# Mutating an antibody Fv against a GntR family regulator

The target is a GntR family transcriptional regulator from Actinomycetota, possibly a single domain of the full protein.

Target sequence: MNGGVVEIVLSNSSGVPLYEQITSQIRAAILTGQLPEGAPLVSLRQLARDLQVSLITVTRAYNDLAAEELITNVPGKGSYVLPVNRAAAQASARATVRDQLTRTVSTAHTAGLALSDVRDLLEEVWNENQRG

Starting antibody Fv: VH: EVKLHQSGAELVNPGASVKISCKAPGYSLIGLAIEWVKQRPGHGLEWIGEIRLLSGRTNYNEKFKDKATFTADTSSNTAYMQLSSLTSDDSAVYYCAKGRTGYWGQGTTVTVSS VL: DIELTQSPSSMYASLGERVTITCKASQDISNWLNWFQQKPGKSPKTLIYHADNLDDGVPSRFSGSGSGQDYSLIISSLEFEDMGIYYCLQNYRTPFTFGGGTKLELK

Computed backbone of the complex, before any changes:
Amino acid sequence: MNGGVVEIVLSNSSGVPLYEQITSQIRAAILTGQLPEGAPLVSLRQLARDLQVSLITVTRAYNDLAAEELITNVPGKGSYVLPVNRAAAQASARATVRDQLTRTVSTAHTAGLALSDVRDLLEEVWNENQRG
Amino acid sequence: EVKLHQSGAELVNPGASVKISCKAPGYSLIGLAIEWVKQRPGHGLEWIGEIRLLSGRTNYNEKFKDKATFTADTSSNTAYMQLSSLTSDDSAVYYCAKGRTGYWGQGTTVTVSS
Amino acid sequence: DIELTQSPSSMYASLGERVTITCKASQDISNWLNWFQQKPGKSPKTLIYHADNLDDGVPSRFSGSGSGQDYSLIISSLEFEDMGIYYCLQNYRTPFTFGGGTKLELK
């Protein structure tokens, strides 16, 4: 009964609620295949203890993942990873990136940056995130 | 119940190195950091640093960055701490802990002979 | 580094007495404070995590309180088995740091 393993890192300085930090990291692991379809998730109680957060926090995170149809909660049995429509997940991610770029472009226009300046910054950031 | 198990006591010469292991024999679906802690009489408890078993990423307390080196074997769920260039100040009990120090190993006594 | 000031450094108490140990952080640590007990010759045992959450298997006479910079461990009715040294630990930001300890002895 060995599912995949996800490494969860909580940040106290991000301004993001703890339950969302948990949800986003598990979601990413599911979408990348690090947690494969059918993988059992650790119990709510064990995760709360391991992360040193309240049971309420972990319960909220798992319920959000279930509402997103990324996992299924089976009463008395636990939580399991559902099959992922990767094309739909990628389309959703694309929409998010577009929204973020819209905000970035707005900031750039206000600052008087040219398109070429923004393109150079994008390439720079892209290359920095690929190194490693 | 899942318990952290550390390697046994070490008696070593000054200038030598020692490697301490910390095994988490239970199953966990969440990869957590293993914390390393030093305890000496009269000096309290000191956090040495941490290693994440899954990624191998390390974070050292600056005080110990030239003294301790962390490694991990994800297949055996075991973390290692190597202490180098040992002196009498390194004589201590060393603990591993898991989950931001929520769980503790039994401790490993290192004695550096004079 | 975040400094934890633990008070008192030692104390005597009678069986059945209410005991309070305090821990003050040099900055707001947002309840990322653990309490643990260490008995002579033994490894630490976590009692309270995230300021006020009782760890599994810890007697209900133990409780934690506080927020921001000021935290307390409370033993509502001291028992013989509660003798030992108590530490606070902040796990808000690395390097994680410990209080100086409170040695609890029977009067």

The site combines an N-terminal stretch, from V5 to N12, with a helix carrying R45, L47, R49 and D50 and the loop that follows at Q52. The starting heavy chain meets V6, E7, I8 and the helix, while the light chain reaches N12, L18, R45 and Q52.

Heavy and light chain residues carry the prefixes H: and L:, and target residues have none. Numbering runs sequentially along each chain, not by an antibody scheme. Each step mutates the incumbent, the best design so far, and is compared with it. All structures and outcomes here are computed predictions, untested at the bench.

## Step 1: H:S28I + L:Y92M

H:S28, in CDR-H1, only grazes V5. L:Y92, in CDR-L3, rests against N12 and shares a backbone hydrogen bond with it.

The pair is predicted to weaken binding and is dropped. The variant has no reliable placement on the target, so its contacts are unknown and neither mutation can be singled out.

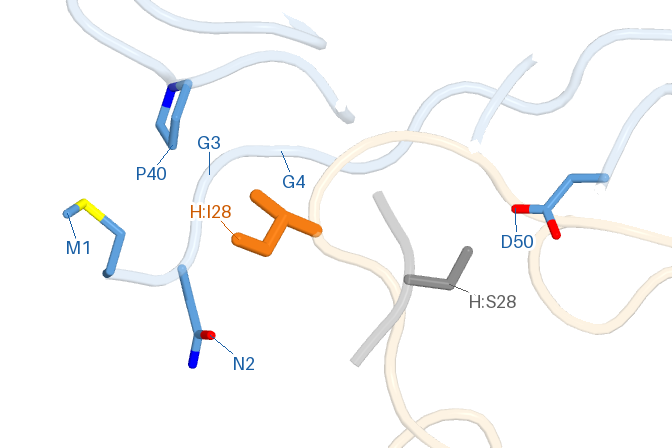
H:S28I is laid onto the earlier design's pose near G4, P40 and D50, with the old side chain gray, the new one orange and target residues blue. The close-ups each come from a single predicted structure, whose polar contacts are dashed; the text goes by what most predictions agree on, which may be fewer bonds.

## Step 2: H:G102P + L:Y92T

H:G102, in CDR-H3, makes marginal contact with Q52, and L:Y92 again starts against N12.

A predicted loss follows, with no dependable pose, and the starting design stays. Proline may constrain CDR-H3, or threonine may cover N12 less well than an aromatic ring. Both variants lacking L:Y92 fare poorly, but each carries another mutation.

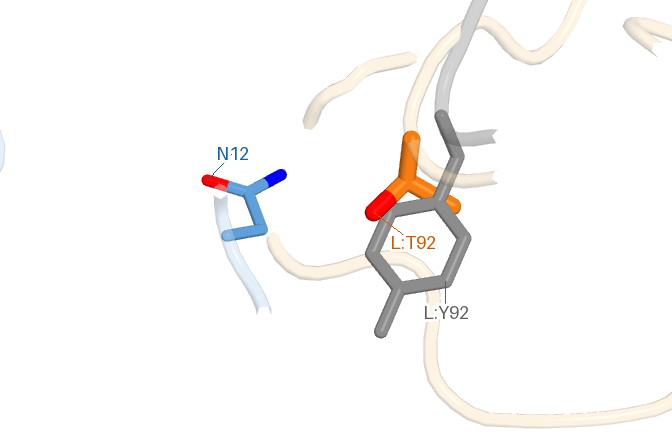
L:Y92T is shown with target N12.

## Step 3: H:I30G

The side chain of H:I30, in CDR-H1, lies against the hydrophobic group of I8, V42 and L47.

Predicted binding is essentially unchanged, and the incumbent stays. H:G30 now makes backbone-to-backbone hydrogen bonds with V6 and I8, H:S28 pairs with the V6 backbone, and H:L29 settles against V6 and I8. Meanwhile H:G31 loses its bond to V6, H:L32 leaves D50 and H:L54 leaves E7. The loop appears to trade one workable arrangement for another.

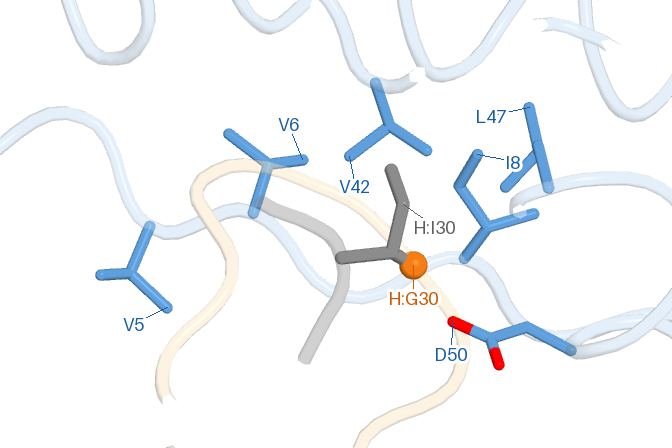
H:I30G is shown with V6, I8, V42 and L47.

## Step 4: H:L29I + H:I30N

H:L29 touches P40 and pairs with the V6 backbone, next to the hydrophobic contacts of H:I30.

Together these mutations are predicted to weaken binding, so neither is kept. No pose can be trusted. Asparagine may be a poor fit among hydrophobic residues while lacking glycine's freedom, though branching at H:29 could also disturb the loop.

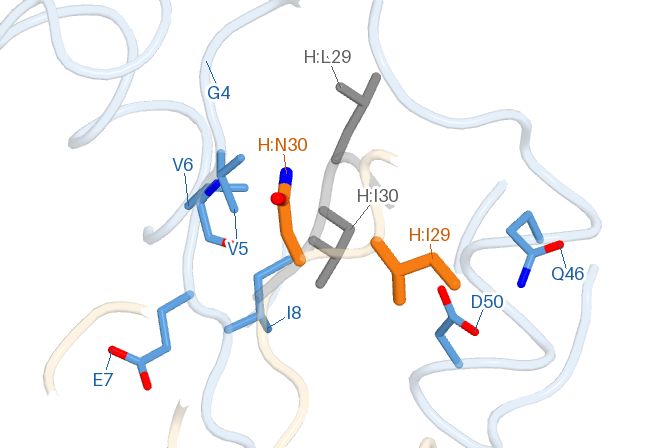
H:L29I + H:I30N is laid onto the earlier design's pose beside V5, V6, E7 and I8.

## Step 5: H:I30G + H:G31N

H:I30 again starts against I8, V42 and L47, and its neighbor H:G31 bonds to the V6 backbone.

This is a predicted gain, and the variant becomes the incumbent. The pose shifts: H:G30 pairs with V6 and I8, while H:N31 lies against D50 and shares a backbone hydrogen bond with it. H:Y27 also reaches D50, and H:S28 and H:L29 engage V6. H:L32 gives up D50, and H:L54 and H:S55 give up E7.

Since H:I30G alone is neutral, the improvement points to H:G31N, at least beside that glycine. Asparagine plausibly restores a hold on D50 that the rearranged loop otherwise lacks.

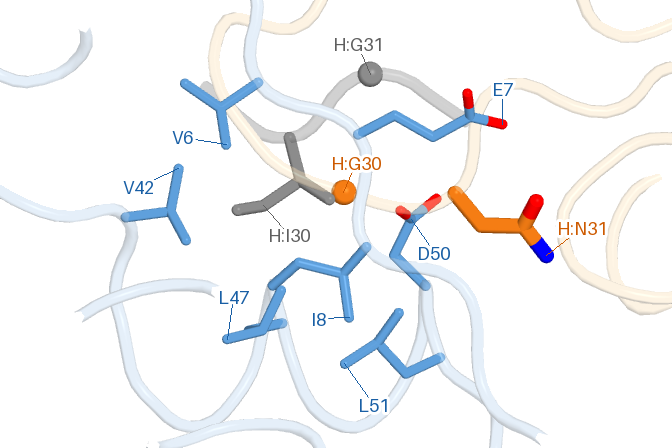
H:I30G + H:G31N is shown with V6, I8, L47 and D50.

## Step 6: L:N34E + L:D55N

L:N34, in CDR-L1, hydrogen-bonds to Q52. L:D55, in CDR-L2, lies against R49 and forms a salt bridge with it.

The predicted loss is large, and the pair is discarded. The model finds no convincing pose. Neutralizing L:D55 removes the charge partner of R49, and glutamate may put an unpaired charge beside Q52; either could be responsible.

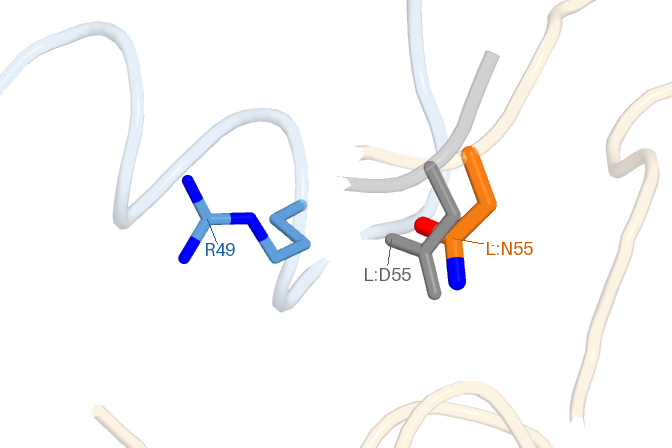
L:D55N is shown with target R49.

## Step 7: H:G30L

H:G30 holds V6 and I8 through backbone hydrogen bonds.

Leucine here is predicted to weaken binding greatly, leaving the placement uncertain, and glycine stays. The starting design accommodates isoleucine, but in a different loop arrangement. Once H:30 pairs with V6 and I8, there is probably no room for a bulky side chain.

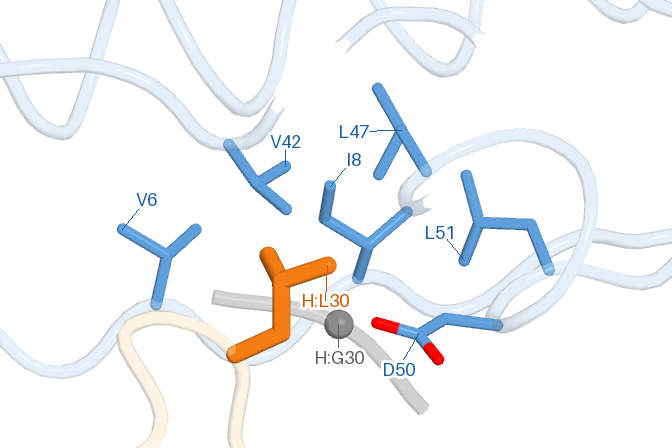
H:G30L is shown with V6, I8, V42 and L47.

## Step 8: H:L32H + H:R57K

H:L32 now rests against E7, while H:R57, in CDR-H2, has no persistent target contact.

The result is a predicted loss without a reliable pose, and the incumbent stands. Histidine is the likelier cause because it changes a contact residue, but the mutations are not separated.

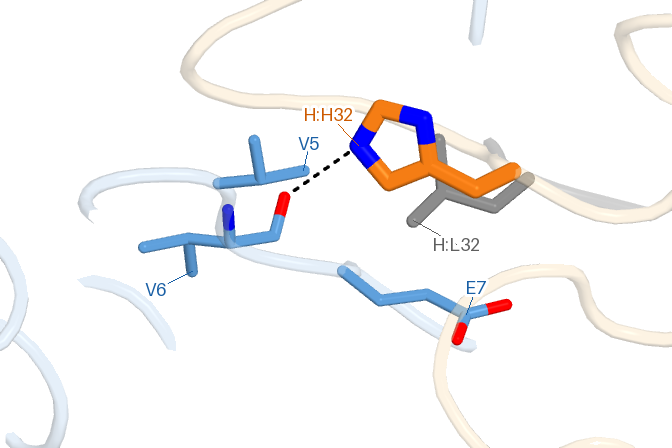
H:L32H is shown with V5, V6 and E7.

## Step 9: L:N34T

This mutation replaces the hydrogen-bond partner of Q52 with a shorter polar residue.

Predicted binding holds about level, and the mutation is not adopted at this step. Threonine only brushes Q52, which suggests that the original hydrogen bond is dispensable.

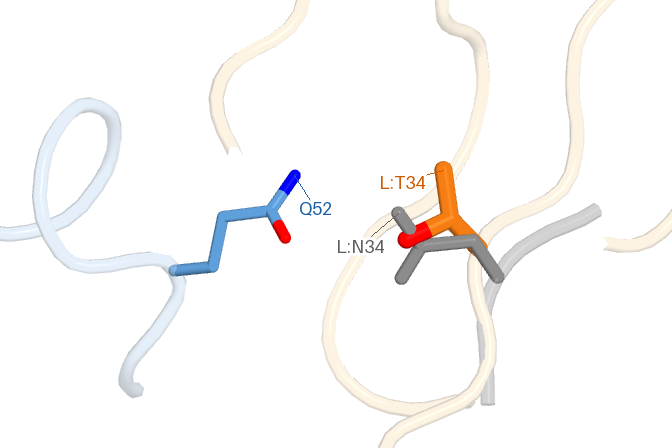
L:N34T is shown with target Q52.

## Step 10: H:T101L

H:T101, in CDR-H3, makes no sustained contact with the target.

The change is predicted to strengthen binding and is carried forward. Leucine has no lasting contact either, but H:G102 gains a backbone hydrogen bond with R49 and L:N91 gains a hydrogen bond to Q52. The effect seems indirect, perhaps through the shape of CDR-H3.

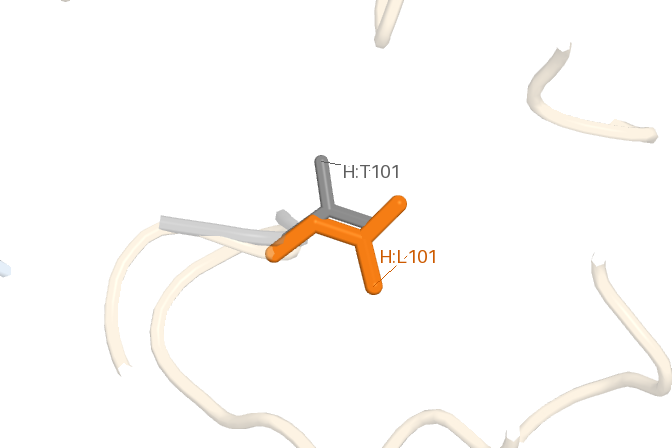
H:T101L is shown with no target residue close enough to be drawn.

## Step 11: H:Y27M + H:G99A

H:Y27 lies against D50, and H:G99, in CDR-H3, skims D50 and Q52.

The pair brings a predicted gain and joins the incumbent. H:M27 keeps the D50 contact, and H:A99 now sits against D50 too. H:Y103 hydrogen-bonds to R49, and L:D56 adds contact and a salt bridge there. The bonds gained in step 10 disappear, as does the close fit of L:D55 against R49. Alanine's methyl group may fill a small gap, though its share cannot be separated from methionine's.

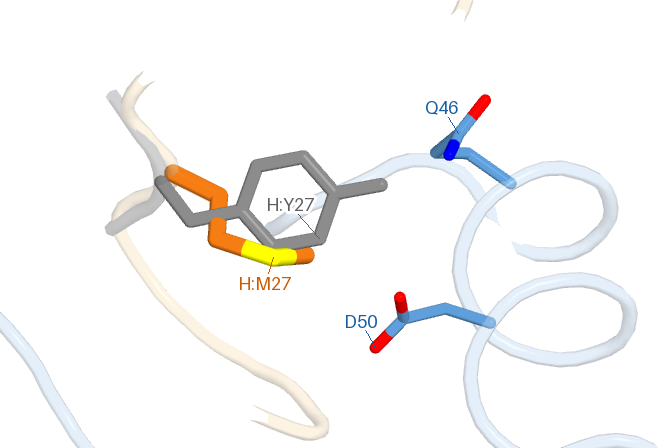
H:Y27M is shown with Q46 and D50.

## Step 12: H:S28K + L:N53S

H:S28 pairs with the V6 backbone. L:N53, in CDR-L2, is in faint contact with S54.

These mutations are predicted to strengthen binding, and both are kept. H:K28 preserves the backbone bond, while L:S53 has no steady partner. Elsewhere, H:R52 fits more closely against E7 and L:H50 bonds to the Q52 backbone. Neither new side chain makes a contact that explains the gain.

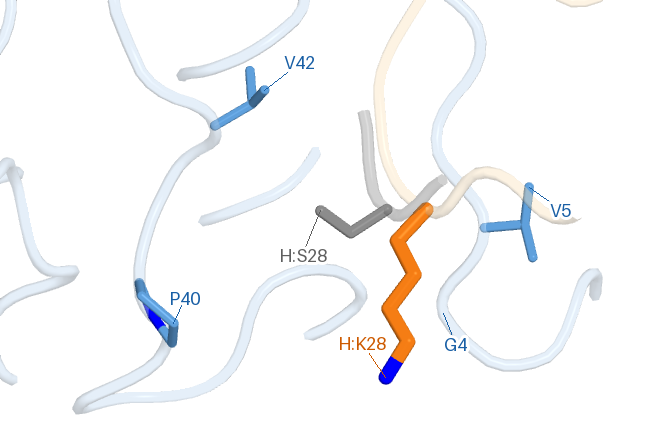
H:S28K is shown with G4, V5, P40 and V42.

## Step 13: H:R52S

H:R52, in CDR-H2, lies along E7 and V9 and forms a salt bridge with E7.

A large predicted loss keeps arginine in place. Serine still hydrogen-bonds to E7, but the salt bridge and V9 contact vanish, along with the bond from L:H50 to Q52. The position apparently needs arginine's charge, its reach, or both.

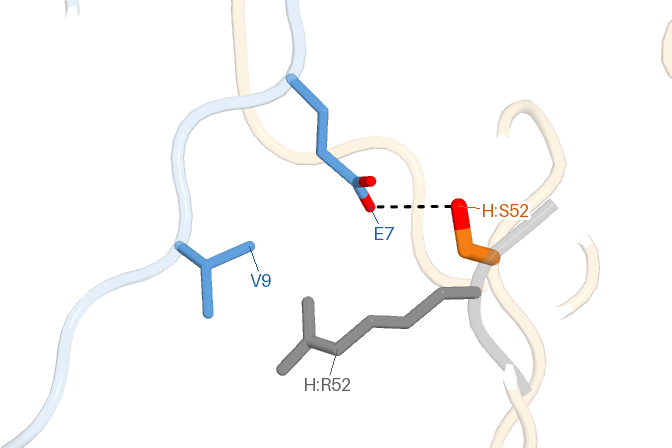
H:R52S is shown with E7 and V9.

## Step 14: H:M27I + L:N34T

H:M27 rests against D50, and L:N34 still hydrogen-bonds to Q52.

The combination yields a predicted gain and becomes the incumbent. H:I27 only lightly meets V5 and D50, and L:T34 just grazes Q52. L:D56 closes in on R45, while H:R52 loses its close fit to E7 but keeps the salt bridge. These contacts do not readily explain the improvement. The neutral step 9 hints that H:M27I matters more, but the background has since changed.

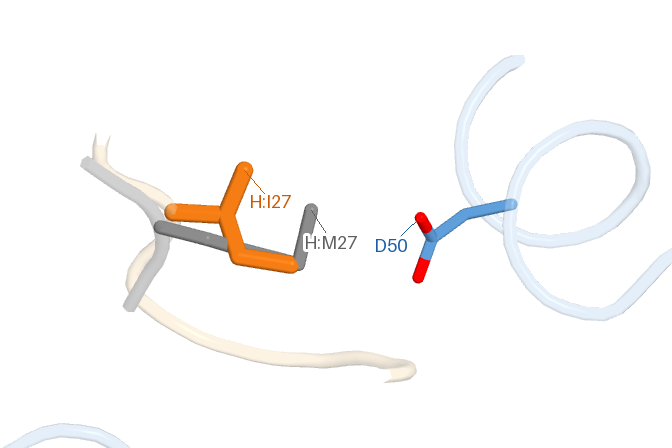
H:M27I is shown with target D50.

## The resulting design

The best design overall comes from step 14 and carries H:Y27I + H:S28K + H:I30G + H:G31N + H:G99A + H:T101L + L:N34T + L:N53S. It shows a large predicted gain over the start, with a confidently modelled interface.

Final sequence: VH: EVKLHQSGAELVNPGASVKISCKAPGIKLGNLAIEWVKQRPGHGLEWIGEIRLLSGRTNYNEKFKDKATFTADTSSNTAYMQLSSLTSDDSAVYYCAKARLGYWGQGTTVTVSS VL: DIELTQSPSSMYASLGERVTITCKASQDISNWLTWFQQKPGKSPKTLIYHADSLDDGVPSRFSGSGSGQDYSLIISSLEFEDMGIYYCLQNYRTPFTFGGGTKLELK

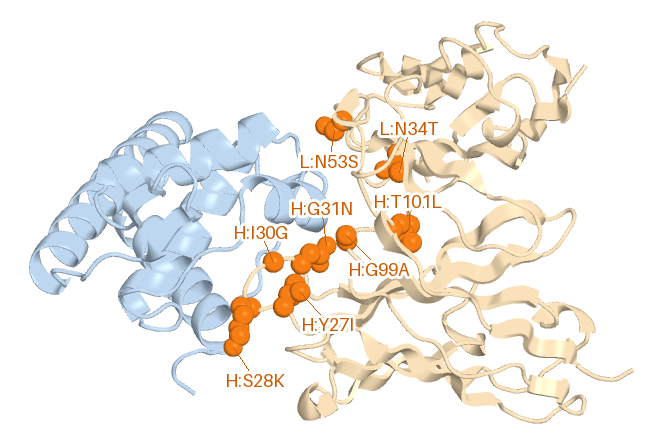
The whole final complex shows the target in pale blue, the binder in pale orange and side chains that differ from the start as orange spheres.

## What this target wants from a binder

The predictions favor a CDR-H1 that pairs with the V6 and I8 backbone through H:28 and glycine at H:30. Leucine at H:29 supplies hydrophobic contact with V6, I8, I26 and V42, and H:L32 covers V5 and E7. D50 is met by asparagine at H:31 and a small alanine at H:99. Leucine at H:101 seems to help indirectly.

The modelled interface also matches charges: arginine at H:52 faces E7, while L:D55, L:D56 and H:E1 meet R49, with L:D56 also reaching R45. Aromatic side chains complete the surface, with L:W32 and L:Y92 at N12, L:Y49 and H:Y103 at R49, and L:H50 at Q52 and V53. Most of these were never varied alone. L:34 accepts either asparagine or threonine.

The clearest things to avoid, according to the predictions, are bulk at H:30 once the backbone pairing forms and a short neutral residue at H:52. Replacing L:Y92 or H:L32, neutralizing L:D55, and introducing an acid at L:34 or proline at H:102 also warrant caution, though that evidence comes only from paired mutations.